# Substitutions in a nanobody against a DUF3567 domain-containing protein

A glycine, the second of two in a row within a helix, marked the binding site: lacking a side chain, it left its backbone open to a binder. The target was a DUF3567 domain-containing protein from unclassified Betaproteobacteria, possibly a single domain of it. All structures and outcomes here were model predictions, and experiments might show something different.

Target sequence: MNVVFNSPYYQVLEYPEFNAFELVNHTRSTGALIQGEMASVLRANLQNLFAVDPTGEDVDEMIGGYEALMNLPVRYH

Starting nanobody: QVQLVESGGGLVQAGGSLRLSCAASGFTFNNYLLYWYRQAPGKEREWVAAIHVESGATEYADSVKGRFTISRDNAKNTVYLQMNSLKPEDTAVYYCYVYKRREYWGQGTQVTVSA

The two are predicted to dock like this:
Amino acid sequence: MNVVFNSPYYQVLEYPEFNAFELVNHTRSTGALIQGEMASVLRANLQNLFAVDPTGEDVDEMIGGYEALMNLPVRYH
Amino acid sequence: QVQLVESGGGLVQAGGSLRLSCAASGFTFNNYLLYWYRQAPGKEREWVAAIHVESGATEYADSVKGRFTISRDNAKNTVYLQMNSLKPEDTAVYYCYVYKRREYWGQGTQVTVSA
């Protein structure tokens, strides 16, 4: 498990062994497990974004596009 | 600037099919997720399907997997929701949604599935 990004608004955890990401919405205390093809897309997008030294706001903007998927309560691990 | 317009809703019997369209304008179909949401009477709005419009990668809510298919036609800036094997519990207003610095919602299209 790797912490890829953490801000006041979102946390992004990577699980390389499962080709998965966990996205956390700190404001709503909800999250999503992103797997499969969508995880591969997210990985490529994160790699491209971090290659250009982004601001925290740039990363928040990109992760915000996935916010609708973050609809499960973060009370189990 | 961003505008989303849904169409294709209507009345259909259980087991039937409908195809919804979401015509999008005001942004380029590239690195964005477009969503279909629905809201049944007395319930909260819930997401149904998502597509990453550039790559075609999709996600579905468990309640619709195997019955609904989200797709896109980037030349027409349009996202579709093919709804098969419709059930009365699929009755809702269906909304198209995208996040680009803020939330953008379409006006919604009513889908009614009769027993």

Numbering ran sequentially along each chain, not by an antibody scheme. In the starting nanobody's CDR1, Asn31 hydrogen-bonded to target Asn45, Tyr35 to the backbone of target Gly65, and Leu33 lay against target Met38 and Tyr66. CDR2 met target Glu37, Met38, Val41 and Leu69, while CDR3 reached Glu61, Gly64 and Gly65. Framework residues Tyr37 and Trp47 covered target Ala68, Leu69 and Asn71.

## Trial 1: Ala50Phe and His52Ser

With Ala50Phe and His52Ser in CDR2, the design ranked far lower than the start, which remained the current lead. Ala50 had grazed target Leu69 and His52 had rested on target Val41, but the variant could not be placed reliably. Crowding by phenylalanine or loss of the histidine ring could have been responsible.

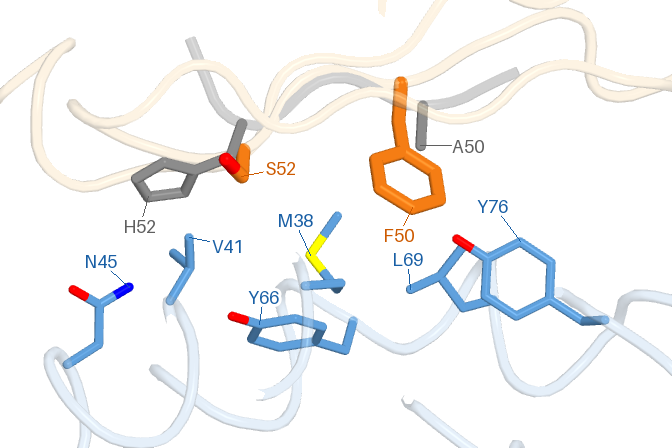
Ala50Phe and His52Ser, with old side chains gray and new ones orange, near target residues including Met38, Val41 and Leu69 in blue. The close-ups each come from a single predicted structure, whose polar contacts are dashed; the text counts only contacts that most of the models share.

## Trial 2: Asn30Arg and Val53Leu

Asn30Arg in CDR1 and Val53Leu in CDR2 left the ranking about level and were not kept. Neither position held a stable target contact before or after, probably leaving the added charge and bulk little to act on.

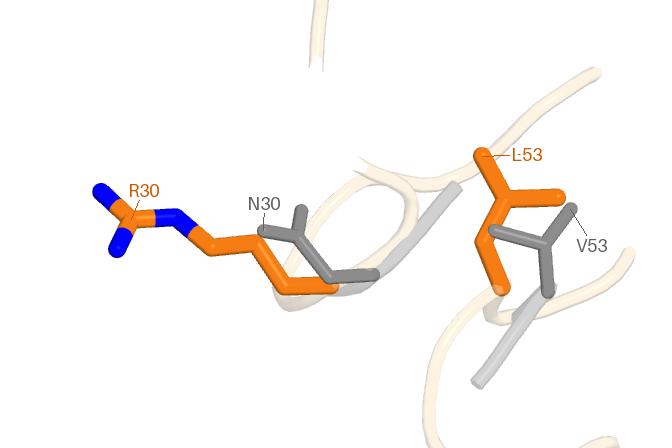
Asn30Arg and Val53Leu, with no target residue close enough to draw.

## Trial 3: Tyr35Lys

Tyr35Lys ranked far lower. Besides its backbone hydrogen bond, this CDR1 tyrosine had covered target Ala68 and Leu69. Lysine gave no dependable binding arrangement, plausibly because burying a charge against nonpolar side chains is costly.

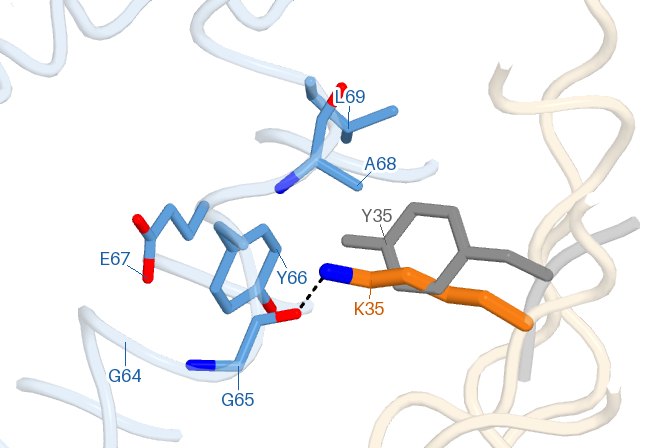
Tyr35Lys beside target Gly65, Ala68 and Leu69.

## Trial 4: Ala57Phe

The CDR2 substitution Ala57Phe also ranked far lower. Alanine's methyl group had sat against target Glu37 and Met38, and no convincing complex emerged with phenylalanine. The rigid ring was probably too large for that space.

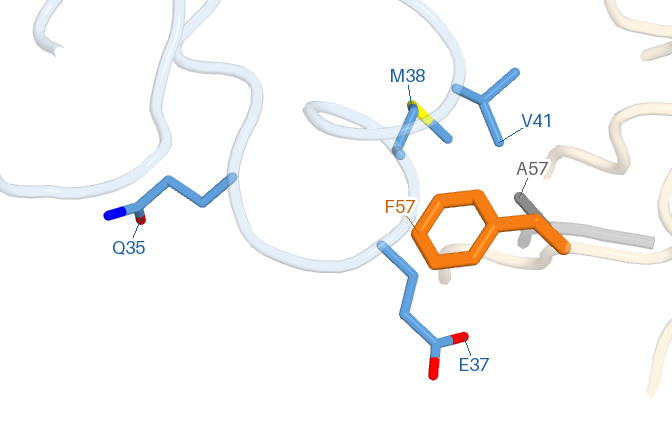
Ala57Phe near target Gln35, Glu37, Met38 and Val41.

## Trial 5: Leu33Met and Tyr99Lys

Leu33Met with Tyr99Lys ranked higher and became the current lead. In CDR1, flexible Met33 kept leucine's contacts with target Met38 and Tyr66 and added Gly65. In CDR3, Tyr99 had lain over target Gly64 and Gly65, whereas lysine formed a salt bridge with target Glu67.

Elsewhere, binder His52 gained a hydrogen bond to target Asn45, binder Ser55 met target Val41, and binder Glu59 left target Met38. The charge pairing was a plausible source of the gain, though the two substitutions were not separated.

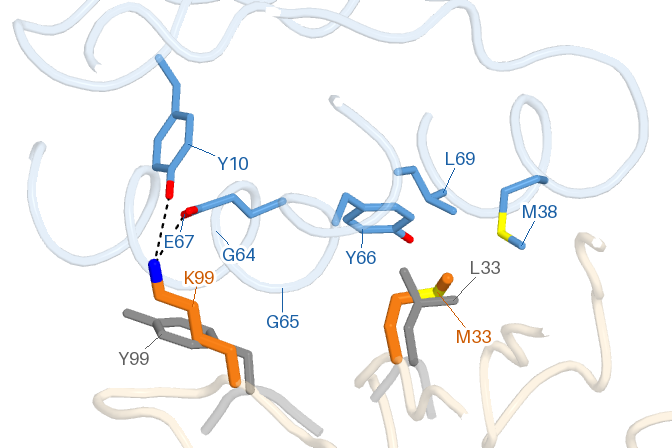
Leu33Met and Tyr99Lys with target Met38, Gly65, Tyr66 and Glu67.

## Trial 6: Tyr35His and Ala57Glu

Combining Tyr35His and Ala57Glu gave a design that ranked lower. Histidine preserved tyrosine's hydrogen bond to target Gly65 and its contacts with Ala68 and Leu69. Glu57 added contact with target Val41 but brought a negative charge near target Glu37. Repulsion may have outweighed this and some new CDR3 packing, although a cost from histidine could not be excluded.

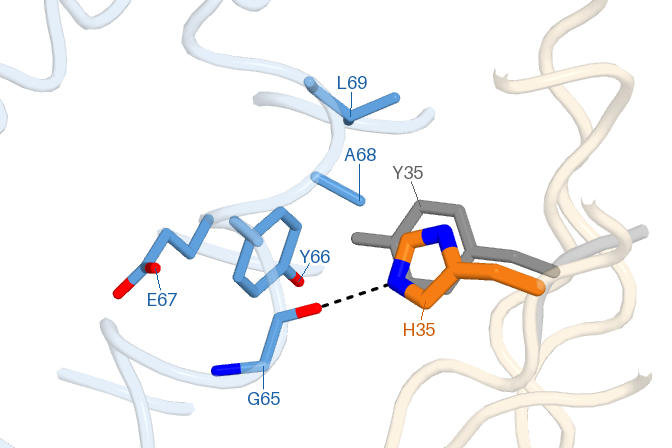
Tyr35His alongside target Gly65, Ala68 and Leu69.

## Trial 7: Ala57Gly and Lys99Asn

Ala57Gly plus Lys99Asn ranked far lower. The pair removed both the methyl group against target Glu37 and Met38 and the charge paired with target Glu67. The nanobody's placement became uncertain, and either loss might have explained it.

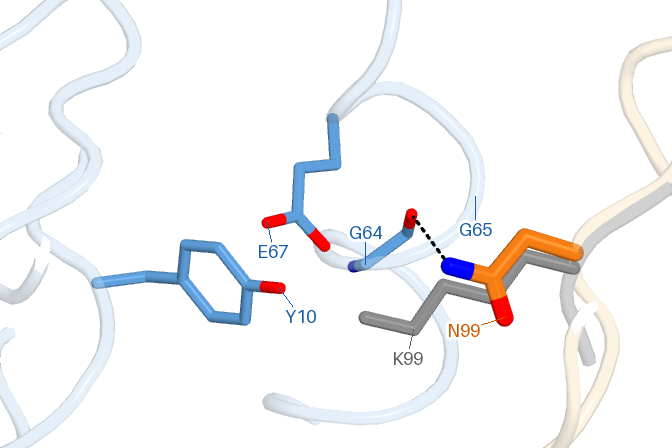
Lys99Asn near target Tyr10, Gly64, Gly65 and Glu67.

## Trial 8: Tyr35Ala

Tyr35Ala ranked lower than the current lead. Alanine lost the hydrogen bond to target Gly65 and the contact with Leu69, and only brushed Ala68. Binder Tyr37 also left target Ala68, binder Trp47 traded target Leu69 for Asn71, and binder His52 lost its bond to target Asn45. New packing by binder Met33 and His52 apparently did not compensate.

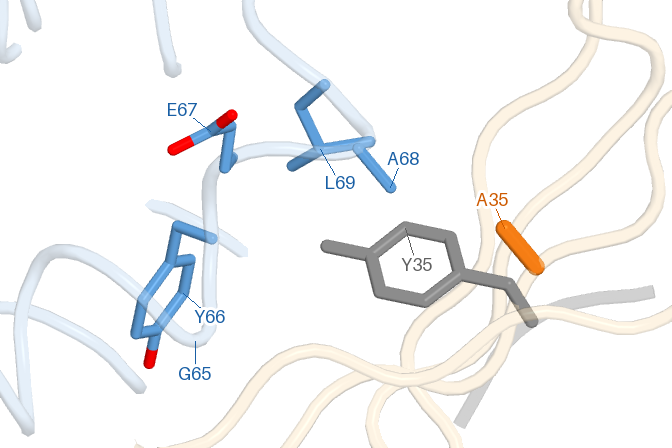
Tyr35Ala facing target Gly65, Ala68 and Leu69.

## Trial 9: Tyr35Asn

Tyr35Asn ranked higher and was carried forward. Like alanine, asparagine gave up the hydrogen bond and scarcely reached target Ala68. Binder Lys99 gained packing against target Glu67, although binder Glu103 also brought a like charge near that glutamate. These contacts did not explain why asparagine outranked tyrosine when alanine had not.

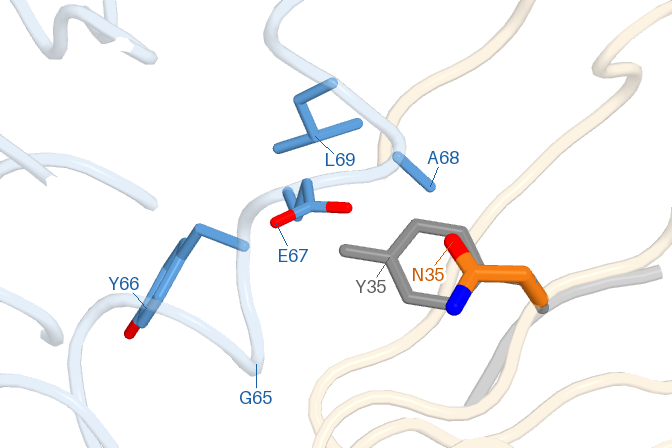
Tyr35Asn next to target Gly65, Glu67, Ala68 and Leu69.

## Trial 10: His52Trp

With His52Trp, the nanobody ranked far lower. Tryptophan extended histidine's contact with target Val41 to Met38 and Tyr66, but binder Asn31 lost its hydrogen bond to target Asn45 and binder Met33 left target Gly65. The larger CDR2 ring seemed to gain its contacts by disturbing CDR1.

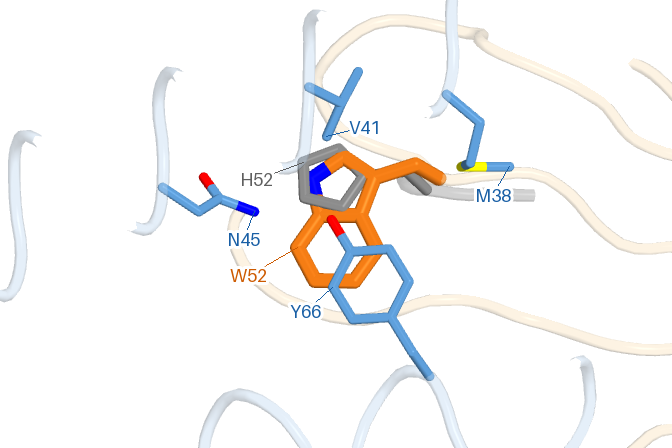
His52Trp among target Met38, Val41, Asn45 and Tyr66.

## Trial 11: Ala57Gly and Lys99Gly

Together, Ala57Gly and Lys99Gly ranked far lower. In the current lead, Lys99 hydrogen-bonded to target Tyr10, lay along Gly64 and Glu67, and formed the Glu67 salt bridge, while Ala57 touched target Glu37 and Met38. Without these side chains, no reliable complex was predicted. Lost contacts and looser loops could both have contributed.

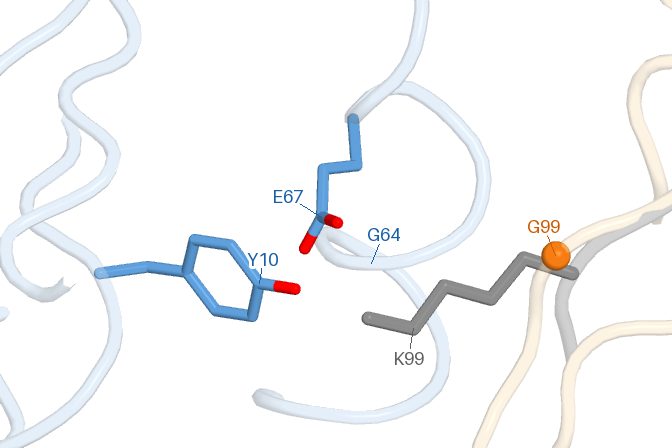
Lys99Gly, with the variant laid onto the earlier design's pose, near target Tyr10, Gly64 and Glu67.

## Trial 12: Arg101Trp

Arg101Trp in CDR3 ranked about the same and was set aside. Tryptophan still lay against target Glu61, with a backbone hydrogen bond in place of arginine's salt bridge. That charge pair appeared dispensable, as salt bridges exposed to water often are.

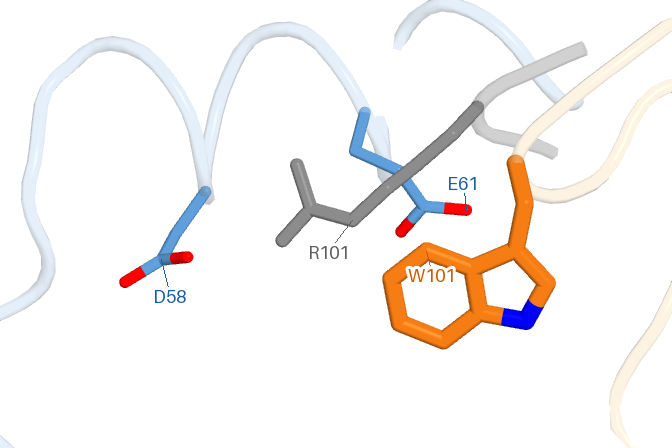
Arg101Trp beside target Asp58 and Glu61.

## Trial 13: Asn31Lys and Arg101Gly

The ranking hardly moved with Asn31Lys and Arg101Gly, so the current lead stood. Lys31 lost asparagine's hydrogen bond to target Asn45, and Gly101 only skimmed target Glu61. Binder Met33 also left target Gly65, while binder Trp47 and Tyr97 gained contact with target Ala68. Either the lost interactions mattered little or the new packing offset them.

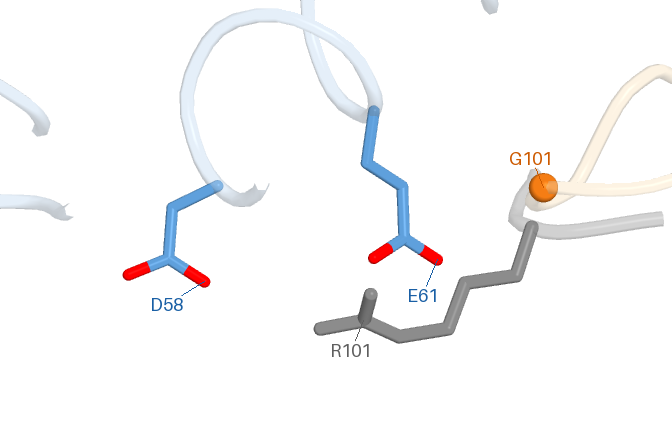
Arg101Gly near target Asp58 and Glu61.

## Trial 14: Phe29Asp and Lys100Arg

Phe29Asp in CDR1 with Lys100Arg in CDR3 ranked far higher, and both entered the current lead. Before and after, position 29 had no lasting target contact and position 100 merely grazed target Glu61. Binder Trp47 gained target Ala68, binder Glu59 regained target Met38, and binder Glu103 no longer sat near target Glu67. An indirect effect on loop shape was possible, but the substituted residues' own contacts did not explain so large a gain.

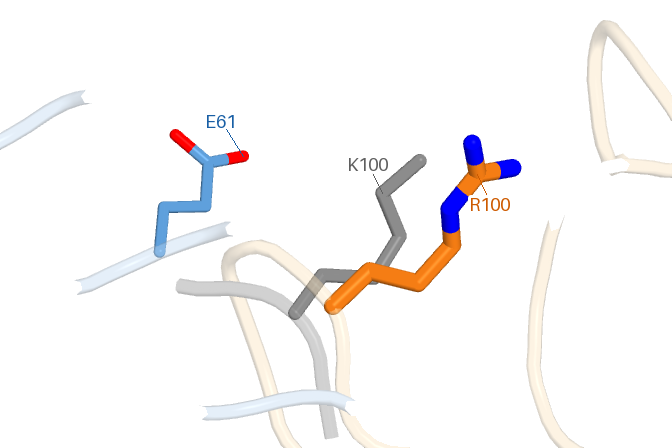
Lys100Arg with target Glu61.

## Trial 15: Arg100Gln

Arg100Gln ranked roughly level with the current lead and was not adopted. Glutamine touched target Glu61 as lightly as arginine had, suggesting that this position did not need a positive charge.

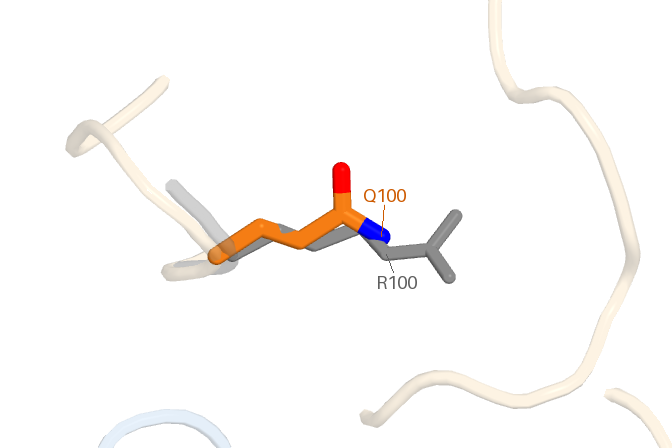
Arg100Gln, with no target residue near enough to draw.

## Trial 16: His52Ile and Lys99Tyr

The pairing of His52Ile and Lys99Tyr ranked far lower. Like tryptophan earlier, Ile52 reached beyond target Val41 to Met38 and Tyr66, and binder Met33 lost target Gly65. Tyr99 kept contact with target Gly64 but made neither of lysine's bonds to target Tyr10 and Glu67. Both substitutions were plausible causes.

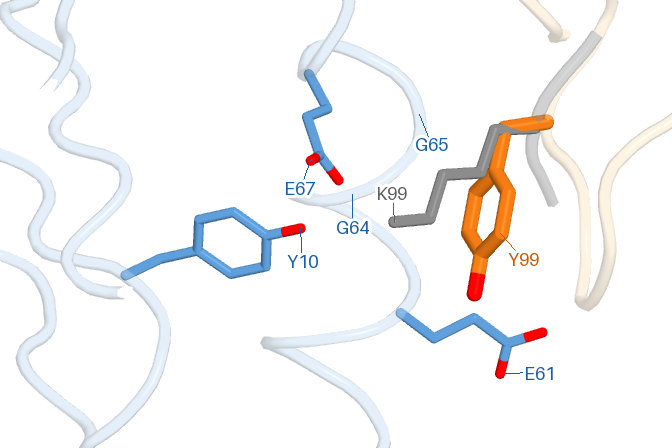
Lys99Tyr near target Tyr10, Gly64 and Glu67.

## Trial 17: Glu59Gly and Lys99Gln

Glu59Gly with Lys99Gln ranked lower. In CDR2, Glu59 had leaned on target Met38 and Leu69, whereas glycine hardly reached Met38. Gln99 hydrogen-bonded to the backbone of target Gly64 but lost the links to Tyr10 and Glu67, and binder Met33 again left target Gly65. A neutral hydrogen bond apparently could not repay the combined losses.

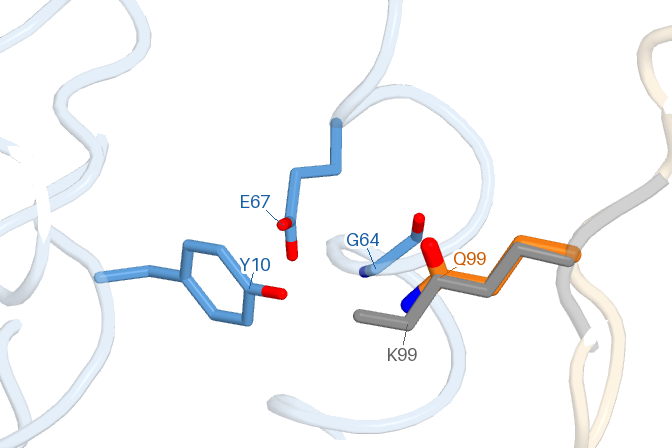
Lys99Gln beside target Tyr10, Gly64 and Glu67.

## Trial 18: Met33Leu and Ala57Val

Met33Leu and Ala57Val ranked on a par with the current lead, which was retained. Leu33 held target Met38 and Tyr66 while exchanging Gly65 for Leu69. Val57 added target Val41 to alanine's contacts, and binder Glu103 returned near target Glu67. These modest nonpolar changes seemed tolerated, at least together.

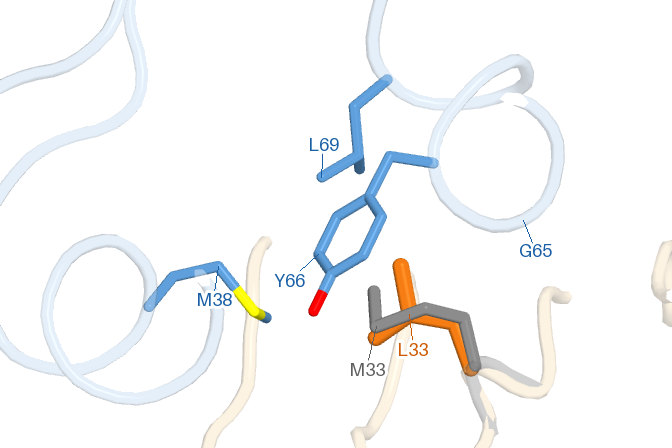
Met33Leu among target Met38, Gly65, Tyr66 and Leu69.

## Trial 19: Thr58Leu and Arg101Gln

Thr58Leu and Arg101Gln left the ranking essentially unchanged and were not kept. Position 58 in CDR2 still only brushed target Met38, and Gln101 lay against target Glu61 as arginine had. Binder Glu59 lost target Met38 without evident cost.

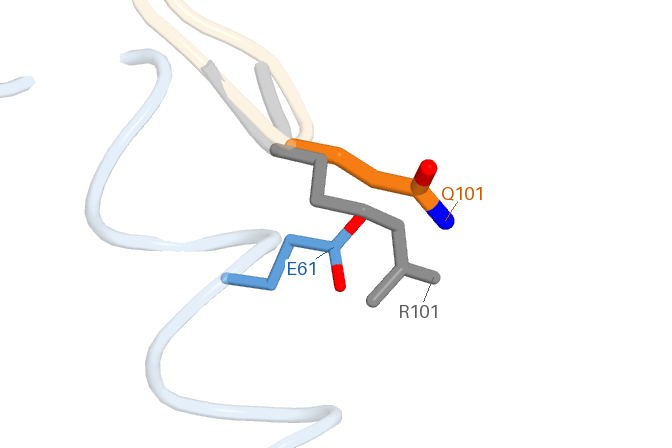
Arg101Gln next to target Glu61.

## The final design

The best design came from trial 14 and carried Phe29Asp, Leu33Met, Tyr35Asn, Tyr99Lys and Lys100Arg. It ranked far higher than the start, and its interface was predicted with confidence.

Final sequence: QVQLVESGGGLVQAGGSLRLSCAASGFTDNNYMLNWYRQAPGKEREWVAAIHVESGATEYADSVKGRFTISRDNAKNTVYLQMNSLKPEDTAVYYCYVKRRREYWGQGTQVTVSA

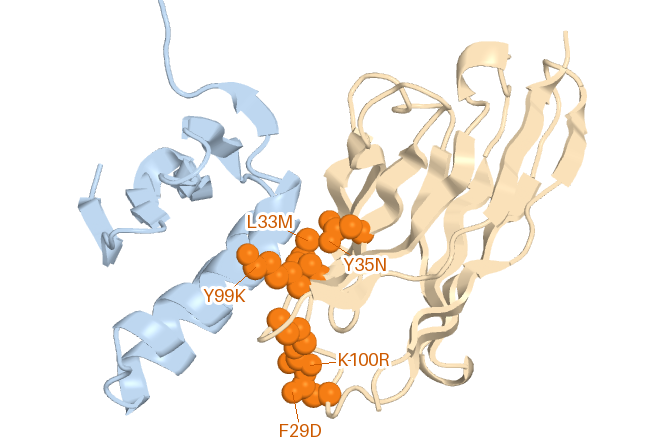
The whole final complex, with the target pale blue, the binder pale orange and side chains that differ from the start as orange spheres.

## What the target wanted from a binder

The predictions favored moderately sized side chains over the target's Met38, Val41, Tyr66 and Leu69. On the binder, that meant methionine at 33, histidine at 52 and alanine at 57, with Leu33 and Val57 acceptable as a pair. Binder Tyr37, Trp47 and Glu59 extended the cover across target Ala68 and Leu69.

They also favored lysine at binder position 99, reaching target Glu67 and Tyr10. Every variant that replaced it ranked lower, although each carried a second substitution. At binder position 35, asparagine was preferred despite making little contact. Asp29 and Arg100 helped as a pair for unclear reasons, while positions 100 and 101 accepted neutral residues.

The clearest things to avoid in the binder were tryptophan at 52, phenylalanine at 57, and lysine or alanine at 35. An acid facing target Glu37 and glycine at 57 were also suspect, though tested only in combination. On this surface, extra contacts alone did not ensure better predicted binding.